# Side-chain replacements in a minibinder against an HD domain-containing protein

The target was an HD domain-containing protein from Bacillota.

Target sequence: MPLDIPTFEKNLDHELMEENLLYNWVDSLPEEYAVEMRELYEEMAERKTVESQIYKAIDGLEALIQHNMSDLSTWIPKEFELNLTYADDKVAFSDYLKSLRQAIREDTIQKIDEAK

Starting binder sequence: MSRREAYRRAAFMSIFITVHLGIKTQRRLERTGRSGEEKREVIARLPGLYPPVFGLLFQIAEERAKS

Every structure and effect on binding described here is a computed prediction, presumably a reasonable guess, and none was measured.

1. The replacement R9A, in the binder's first helix, had a strongly negative predicted effect relative to the starting design, which served as the baseline. Binder R9 had formed salt bridges with target E43 and E51, and the alanine variant could not be placed on the target with confidence. Arginine can present its positive charge to neighbouring carboxylates, whereas alanine has neither charge nor reach, so the replacement probably removed an electrostatic anchor. It was not kept.

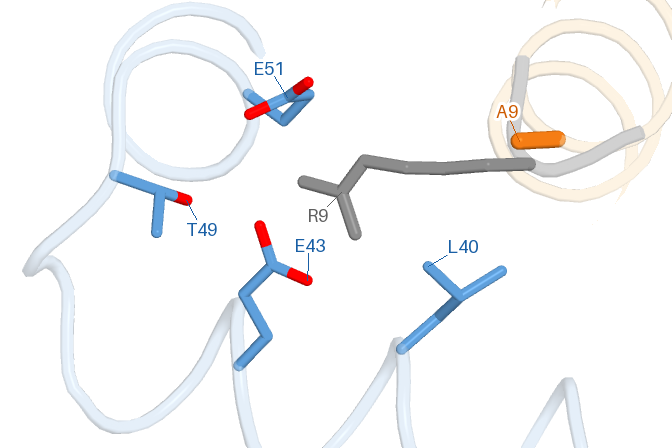
Binder R9A is shown with target L40, E43, T49 and E51, with the old side chain in gray, the new one in orange and target residues in blue. The close-ups each come from a single predicted structure, whose polar contacts are dashed; a bond that most other predictions lack is treated as absent in the text.

2. F12S and F16A, made together in the first helix, left predicted binding about the same. Binder F12 had rested against target Y33, E36 and M37, and binder F16 against target L22, M37, Y41 and M44. The serine instead hydrogen-bonded to target E36, while the alanine touched target L40 and Y41 and made a backbone hydrogen bond to the latter. These interactions, with new packing by binder I17 and H20, may have offset the loss of the rings. The baseline stayed as it was.

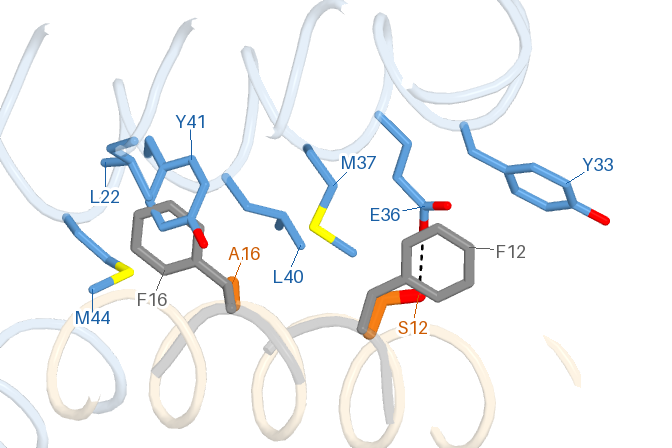
Binder F12S and F16A are shown with target L22, Y33, E36, M37, L40, Y41 and M44.

3. With R45K in the second helix, the predicted effect was neutral. The arginine had lain against target M69 and formed a salt bridge with target D107; the lysine lost the bridge and only grazed the methionine. Unlike the salt bridges of binder R9, this one appeared dispensable. The replacement was not adopted.

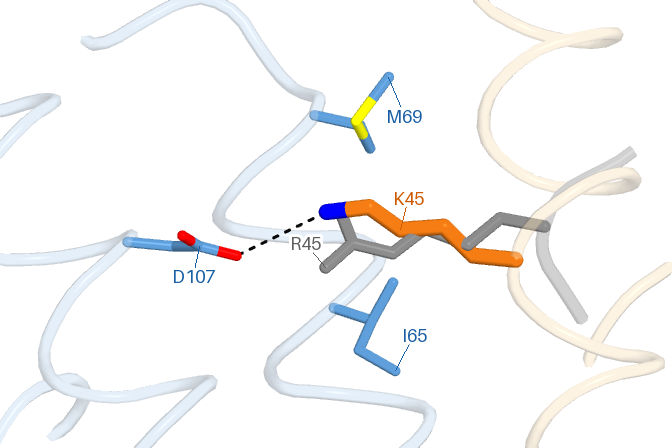
Binder R45K is shown with target I65, M69 and D107.

4. L49A, also in the second helix, reduced predicted binding. Binder L49 had reached target L100, whereas the alanine made only glancing contact with target I65 and Y96. A methyl group was probably too small to cover this nonpolar surface, and the leucine was retained.

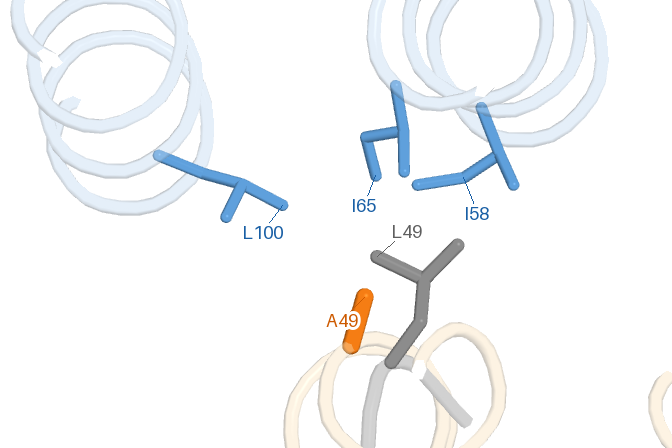
Binder L49A is shown with target I58, I65 and L100.

5. The next variant combined R9H and K24H in the first helix, and predicted binding was greatly reduced. In the baseline, binder R9 paired with target E43 and E51, while binder K24 only brushed target E18, Y55, D59 and E62. The variant yielded no reliable model of the complex. Histidine is shorter than arginine and mostly uncharged at neutral pH, so loss of the same anchor as in variant 1 was a plausible cause, although K24H could have contributed. Neither replacement was kept.

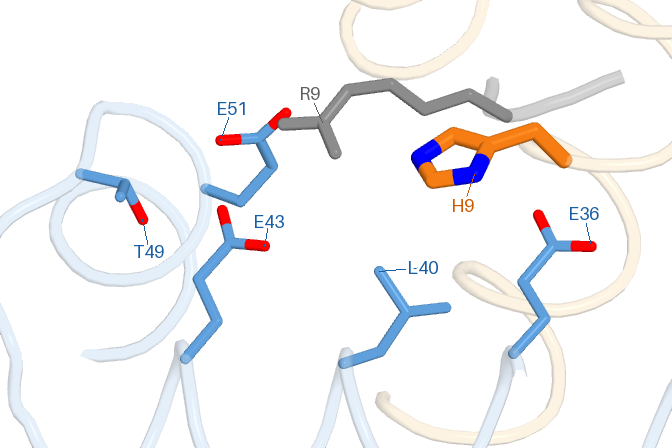
Binder R9H is shown with target E36, L40, E43, T49 and E51.

6. After T25V in the first helix, predicted binding was essentially unchanged. Valine has nearly the shape of threonine, with a methyl in place of the hydroxyl, and the hydrogen bond to target E62 accordingly gave way to simple packing against that residue. Binder I17 also gained contact with target M44. The hydrogen bond seemed either to add little or to be readily compensated, and the baseline stood.

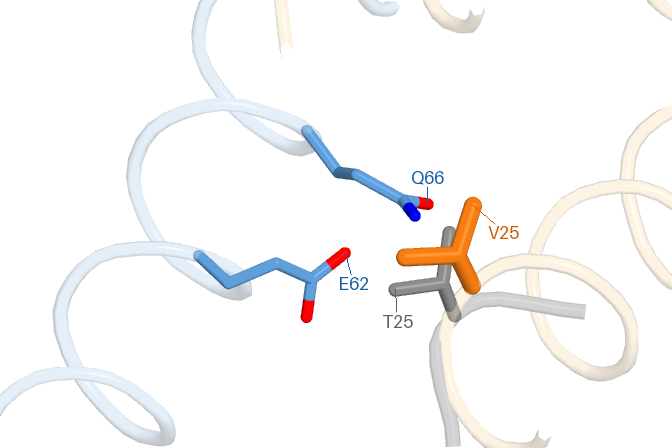
Binder T25V is shown with target E62 and Q66.

7. R45M, in the second helix, had no appreciable predicted effect. Methionine preserved the arginine's contact with target M69 but, being uncharged, could not form its salt bridge with target D107. Together with variant 3, this suggested that the position tolerated long side chains with or without a charge. The arginine remained in the baseline.

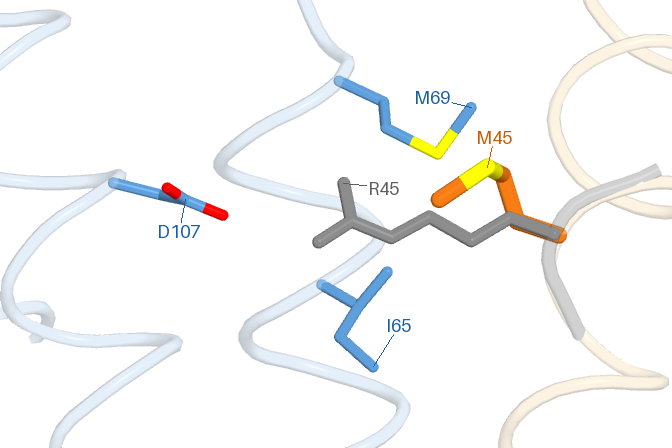
Binder R45M is shown with target I65, M69 and D107.

8. F16Y and T25S were introduced together in the first helix, and predicted binding was greatly improved. Binder Y16 kept the phenylalanine's contacts with target L22, M37, Y41 and M44 and added target L40. Binder S25 kept the hydrogen bond to target E62 and also bonded to target Q66 through both side chain and backbone, while binder L29 and V42 settled against the same glutamine. Tyrosine preserves an aromatic ring for a largely hydrophobic patch, and serine, lacking threonine's methyl, may have allowed a closer approach to a polar one. Neither replacement was tried alone, so the gain could not be apportioned. This variant became the baseline.

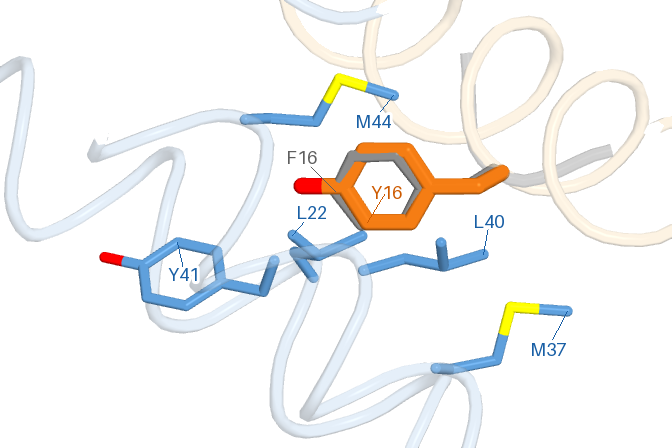
Binder F16Y is shown with target L22, M37, L40, Y41 and M44.

9. P52F, in the second helix, left predicted binding level with the new baseline. Both proline and phenylalanine lay against target Y96. The larger ring found no additional partner, which may explain why its extra nonpolar surface brought no benefit. The proline was retained.

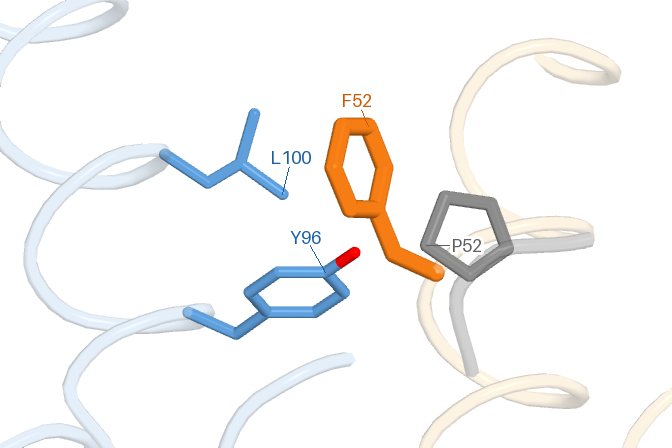
Binder P52F is shown with target Y96 and L100.

10. For R28M, near the end of the first helix, the predicted effect was negative. In the baseline, binder R28 formed salt bridges with target D59 and E62, hydrogen-bonded to the backbone of that aspartate, and lay along target A63 and Q66. Methionine touched target Q66 and H67 but supplied none of the polar interactions, and the backbone hydrogen bond from binder S25 to target Q66 also disappeared. The exchange tolerated at binder position 45 was thus costly here, probably because this acidic site needed a positive partner. It was discarded.

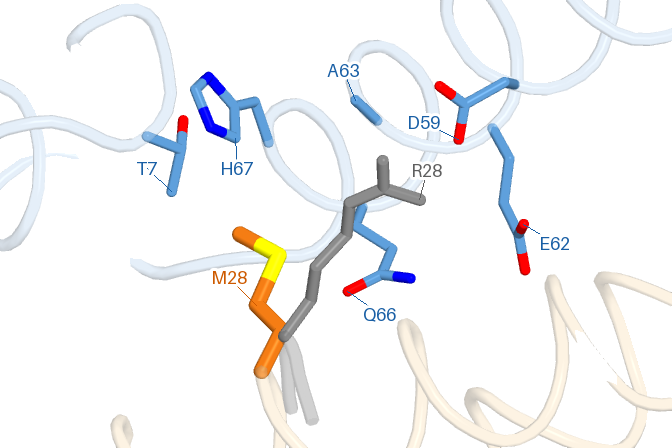
Binder R28M is shown with target T7, D59, E62, A63, Q66 and H67.

11. M13W, in the first helix, improved predicted binding. The methionine had contacted target L40, M44 and E51; tryptophan held these and extended to target E43 and S52. Its broad indole ring probably covered this mixed surface more completely, since even glutamates offer nonpolar methylene groups to a ring. Nearby, binder H20 switched its hydrogen bond from target Y55 to target Y41. The replacement joined F16Y and T25S in the baseline.

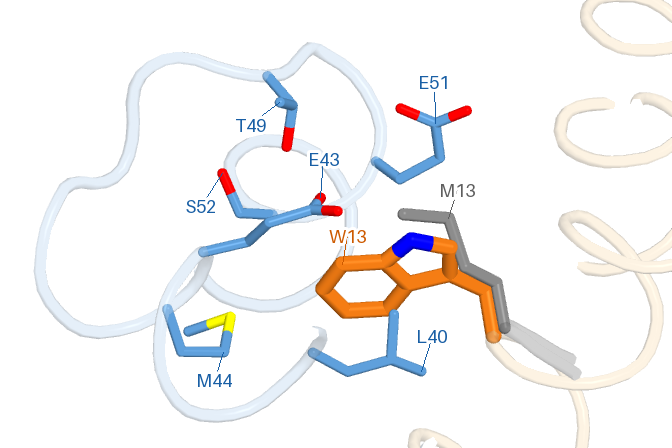
Binder M13W is shown with target L40, E43, M44, T49, E51 and S52.

12. With V53A in the second helix, predicted binding was reduced. Both valine and alanine touched target I58, while neighbouring contacts shifted in both directions: binder L46 lost target I65, and binder L49 and L56 gained target L61 and I54, respectively. Looser packing around the smaller side chain was possible, but the contacts did not clearly explain the result. The valine stayed.

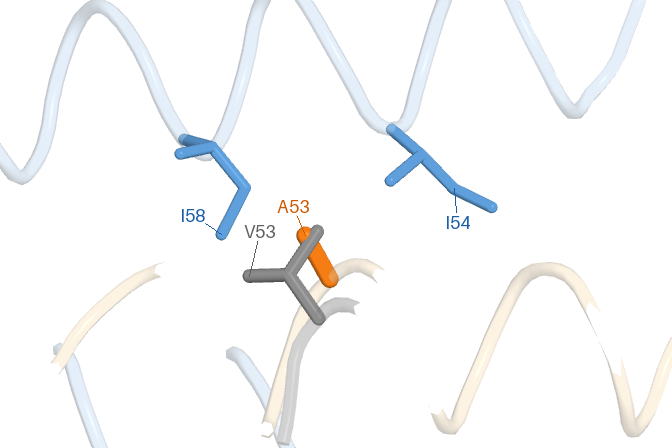
Binder V53A is shown with target I54 and I58.

13. Combining R9A and W13N in the first helix had a strongly negative predicted effect. The replacements removed both the arginine that paired with target E43 and E51 and the ring that covered those residues along with target L40, M44 and S52. No dependable binding arrangement emerged. Because R9A alone had been similarly disruptive in variant 1, the result said little about asparagine itself. The baseline was retained.

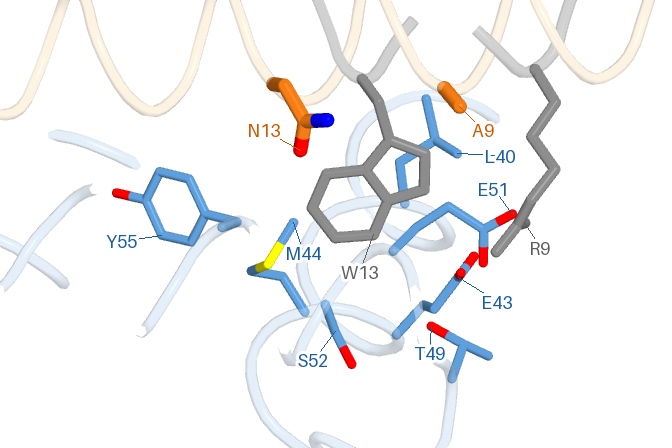
Binder R9A and W13N are shown with target L40, E43, M44, T49, E51, S52 and Y55.

14. L21I, in the first helix, reduced predicted binding. Binder L21 had contacted target D59 and E62 in the baseline, and isoleucine added target Y55 and I58, although binder L46 lost target I65. The local contacts therefore did not account for the decline. Isoleucine branches closer to the backbone and is somewhat less favorable in a helix, so it may have fitted less well despite touching more residues. It was not carried forward.

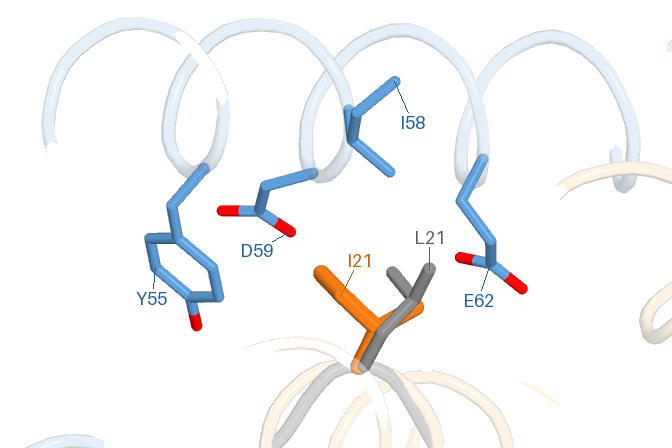
Binder L21I is shown with target Y55, I58, D59 and E62.

15. R8F in the first helix was paired with E41K in the second, and the predicted effect was negative. Binder R8 had formed salt bridges with target E32 and E36; phenylalanine instead lay against target Y33, E36, M37 and L40, while binder F12 lost its contacts with target Y33 and E36. Binder position 41 touched target M69 with either charge. Lost charge pairing and competition between the neighbouring rings were plausible causes, but an effect of E41K could not be excluded. Both replacements were dropped.

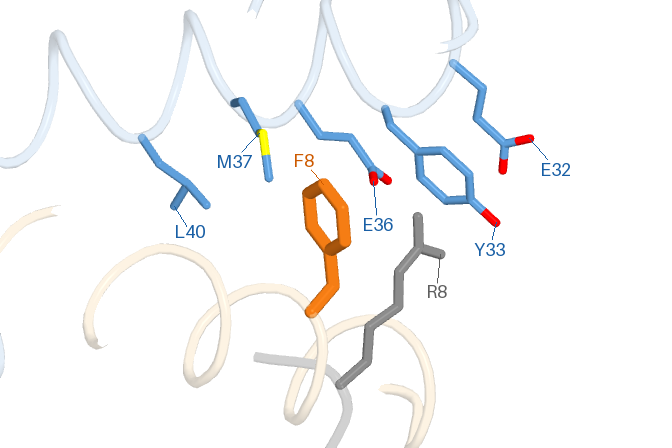
Binder R8F is shown with target E32, Y33, E36, M37 and L40.

16. When R8Q was made alone, predicted binding was sharply reduced. Glutamine lost the arginine's salt bridges with target E32 and E36 and found no persistent partner. Farther along the first helix, binder Y16 lost contact with target Y55, and binder H20 with target Y41. Both neutral replacements at position 8 thus pointed to a need for positive charge, with phenylalanine perhaps recovering part of the loss through packing. The arginine was kept.

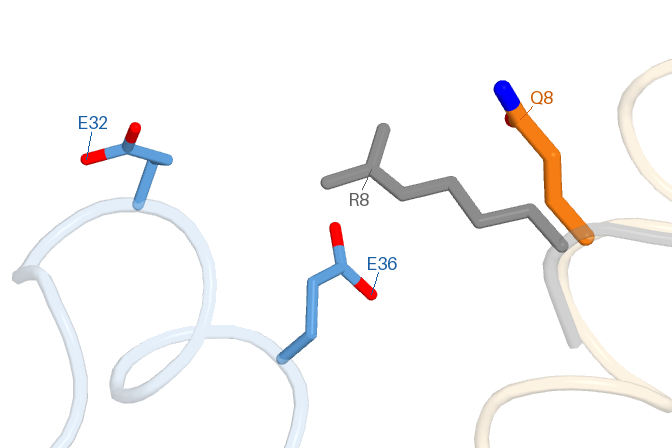
Binder R8Q is shown with target E32 and E36.

17. L29N, toward the end of the first helix, had a positive predicted effect. The leucine had rested against target Q66, which the asparagine only skimmed. Elsewhere, the hydrogen bond of binder H20 returned from target Y41 to target Y55, and binder I23 and R27 gained contacts with target L21 and M17, respectively. Binder R8 lost its bridge to target E32 but kept that to target E36. A polar side chain may have suited the surroundings better or allowed the helix to resettle, though the local contact offered no clear explanation. The replacement was kept.

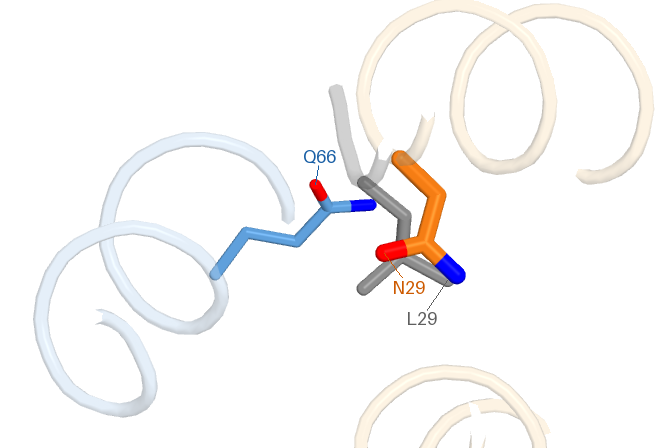
Binder L29N is shown with target Q66.

The best design overall was variant 17, which carried M13W, F16Y, T25S and L29N. Its predicted binding was greatly improved over the start, and its interface was modelled with confidence.

Final binder sequence: MSRREAYRRAAFWSIYITVHLGIKSQRRNERTGRSGEEKREVIARLPGLYPPVFGLLFQIAEERAKS

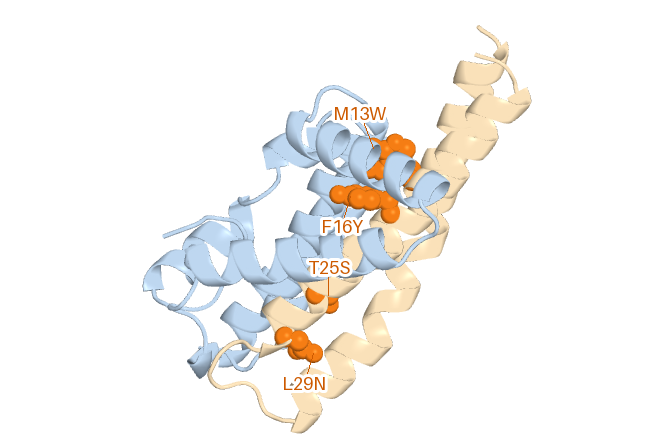
The whole final complex is shown with the target in pale blue, the binder in pale orange and the side chains that differ from the start as orange spheres.

Against this target, the predictions favored a first helix that presented arginines to separate acidic sites: binder R8 to target E36, binder R9 to target E43 and E51, and binder R28 to target D59 and E62. Between them, they favored tryptophan at binder position 13, over the surface around target L40 and M44. Tyrosine at binder position 16 and serine at 25 were favored as a pair, the ring lying on a hydrophobic patch and the small hydroxyl side chain bonding to target E62 and Q66. Leucine was preferred to isoleucine at binder position 21, and asparagine to leucine at 29. In the second helix, binder L49 and V53 appeared to supply useful aliphatic bulk near target I58, whereas binder positions 45 and 52 tolerated the replacements tried.

The predictions argued against neutralizing binder R8, R9 or R28 and against trimming binder L49 or V53 to alanine. They also cautioned against choosing a side chain merely because it touched more of the target, since well-placed charge and fit seemed to matter more.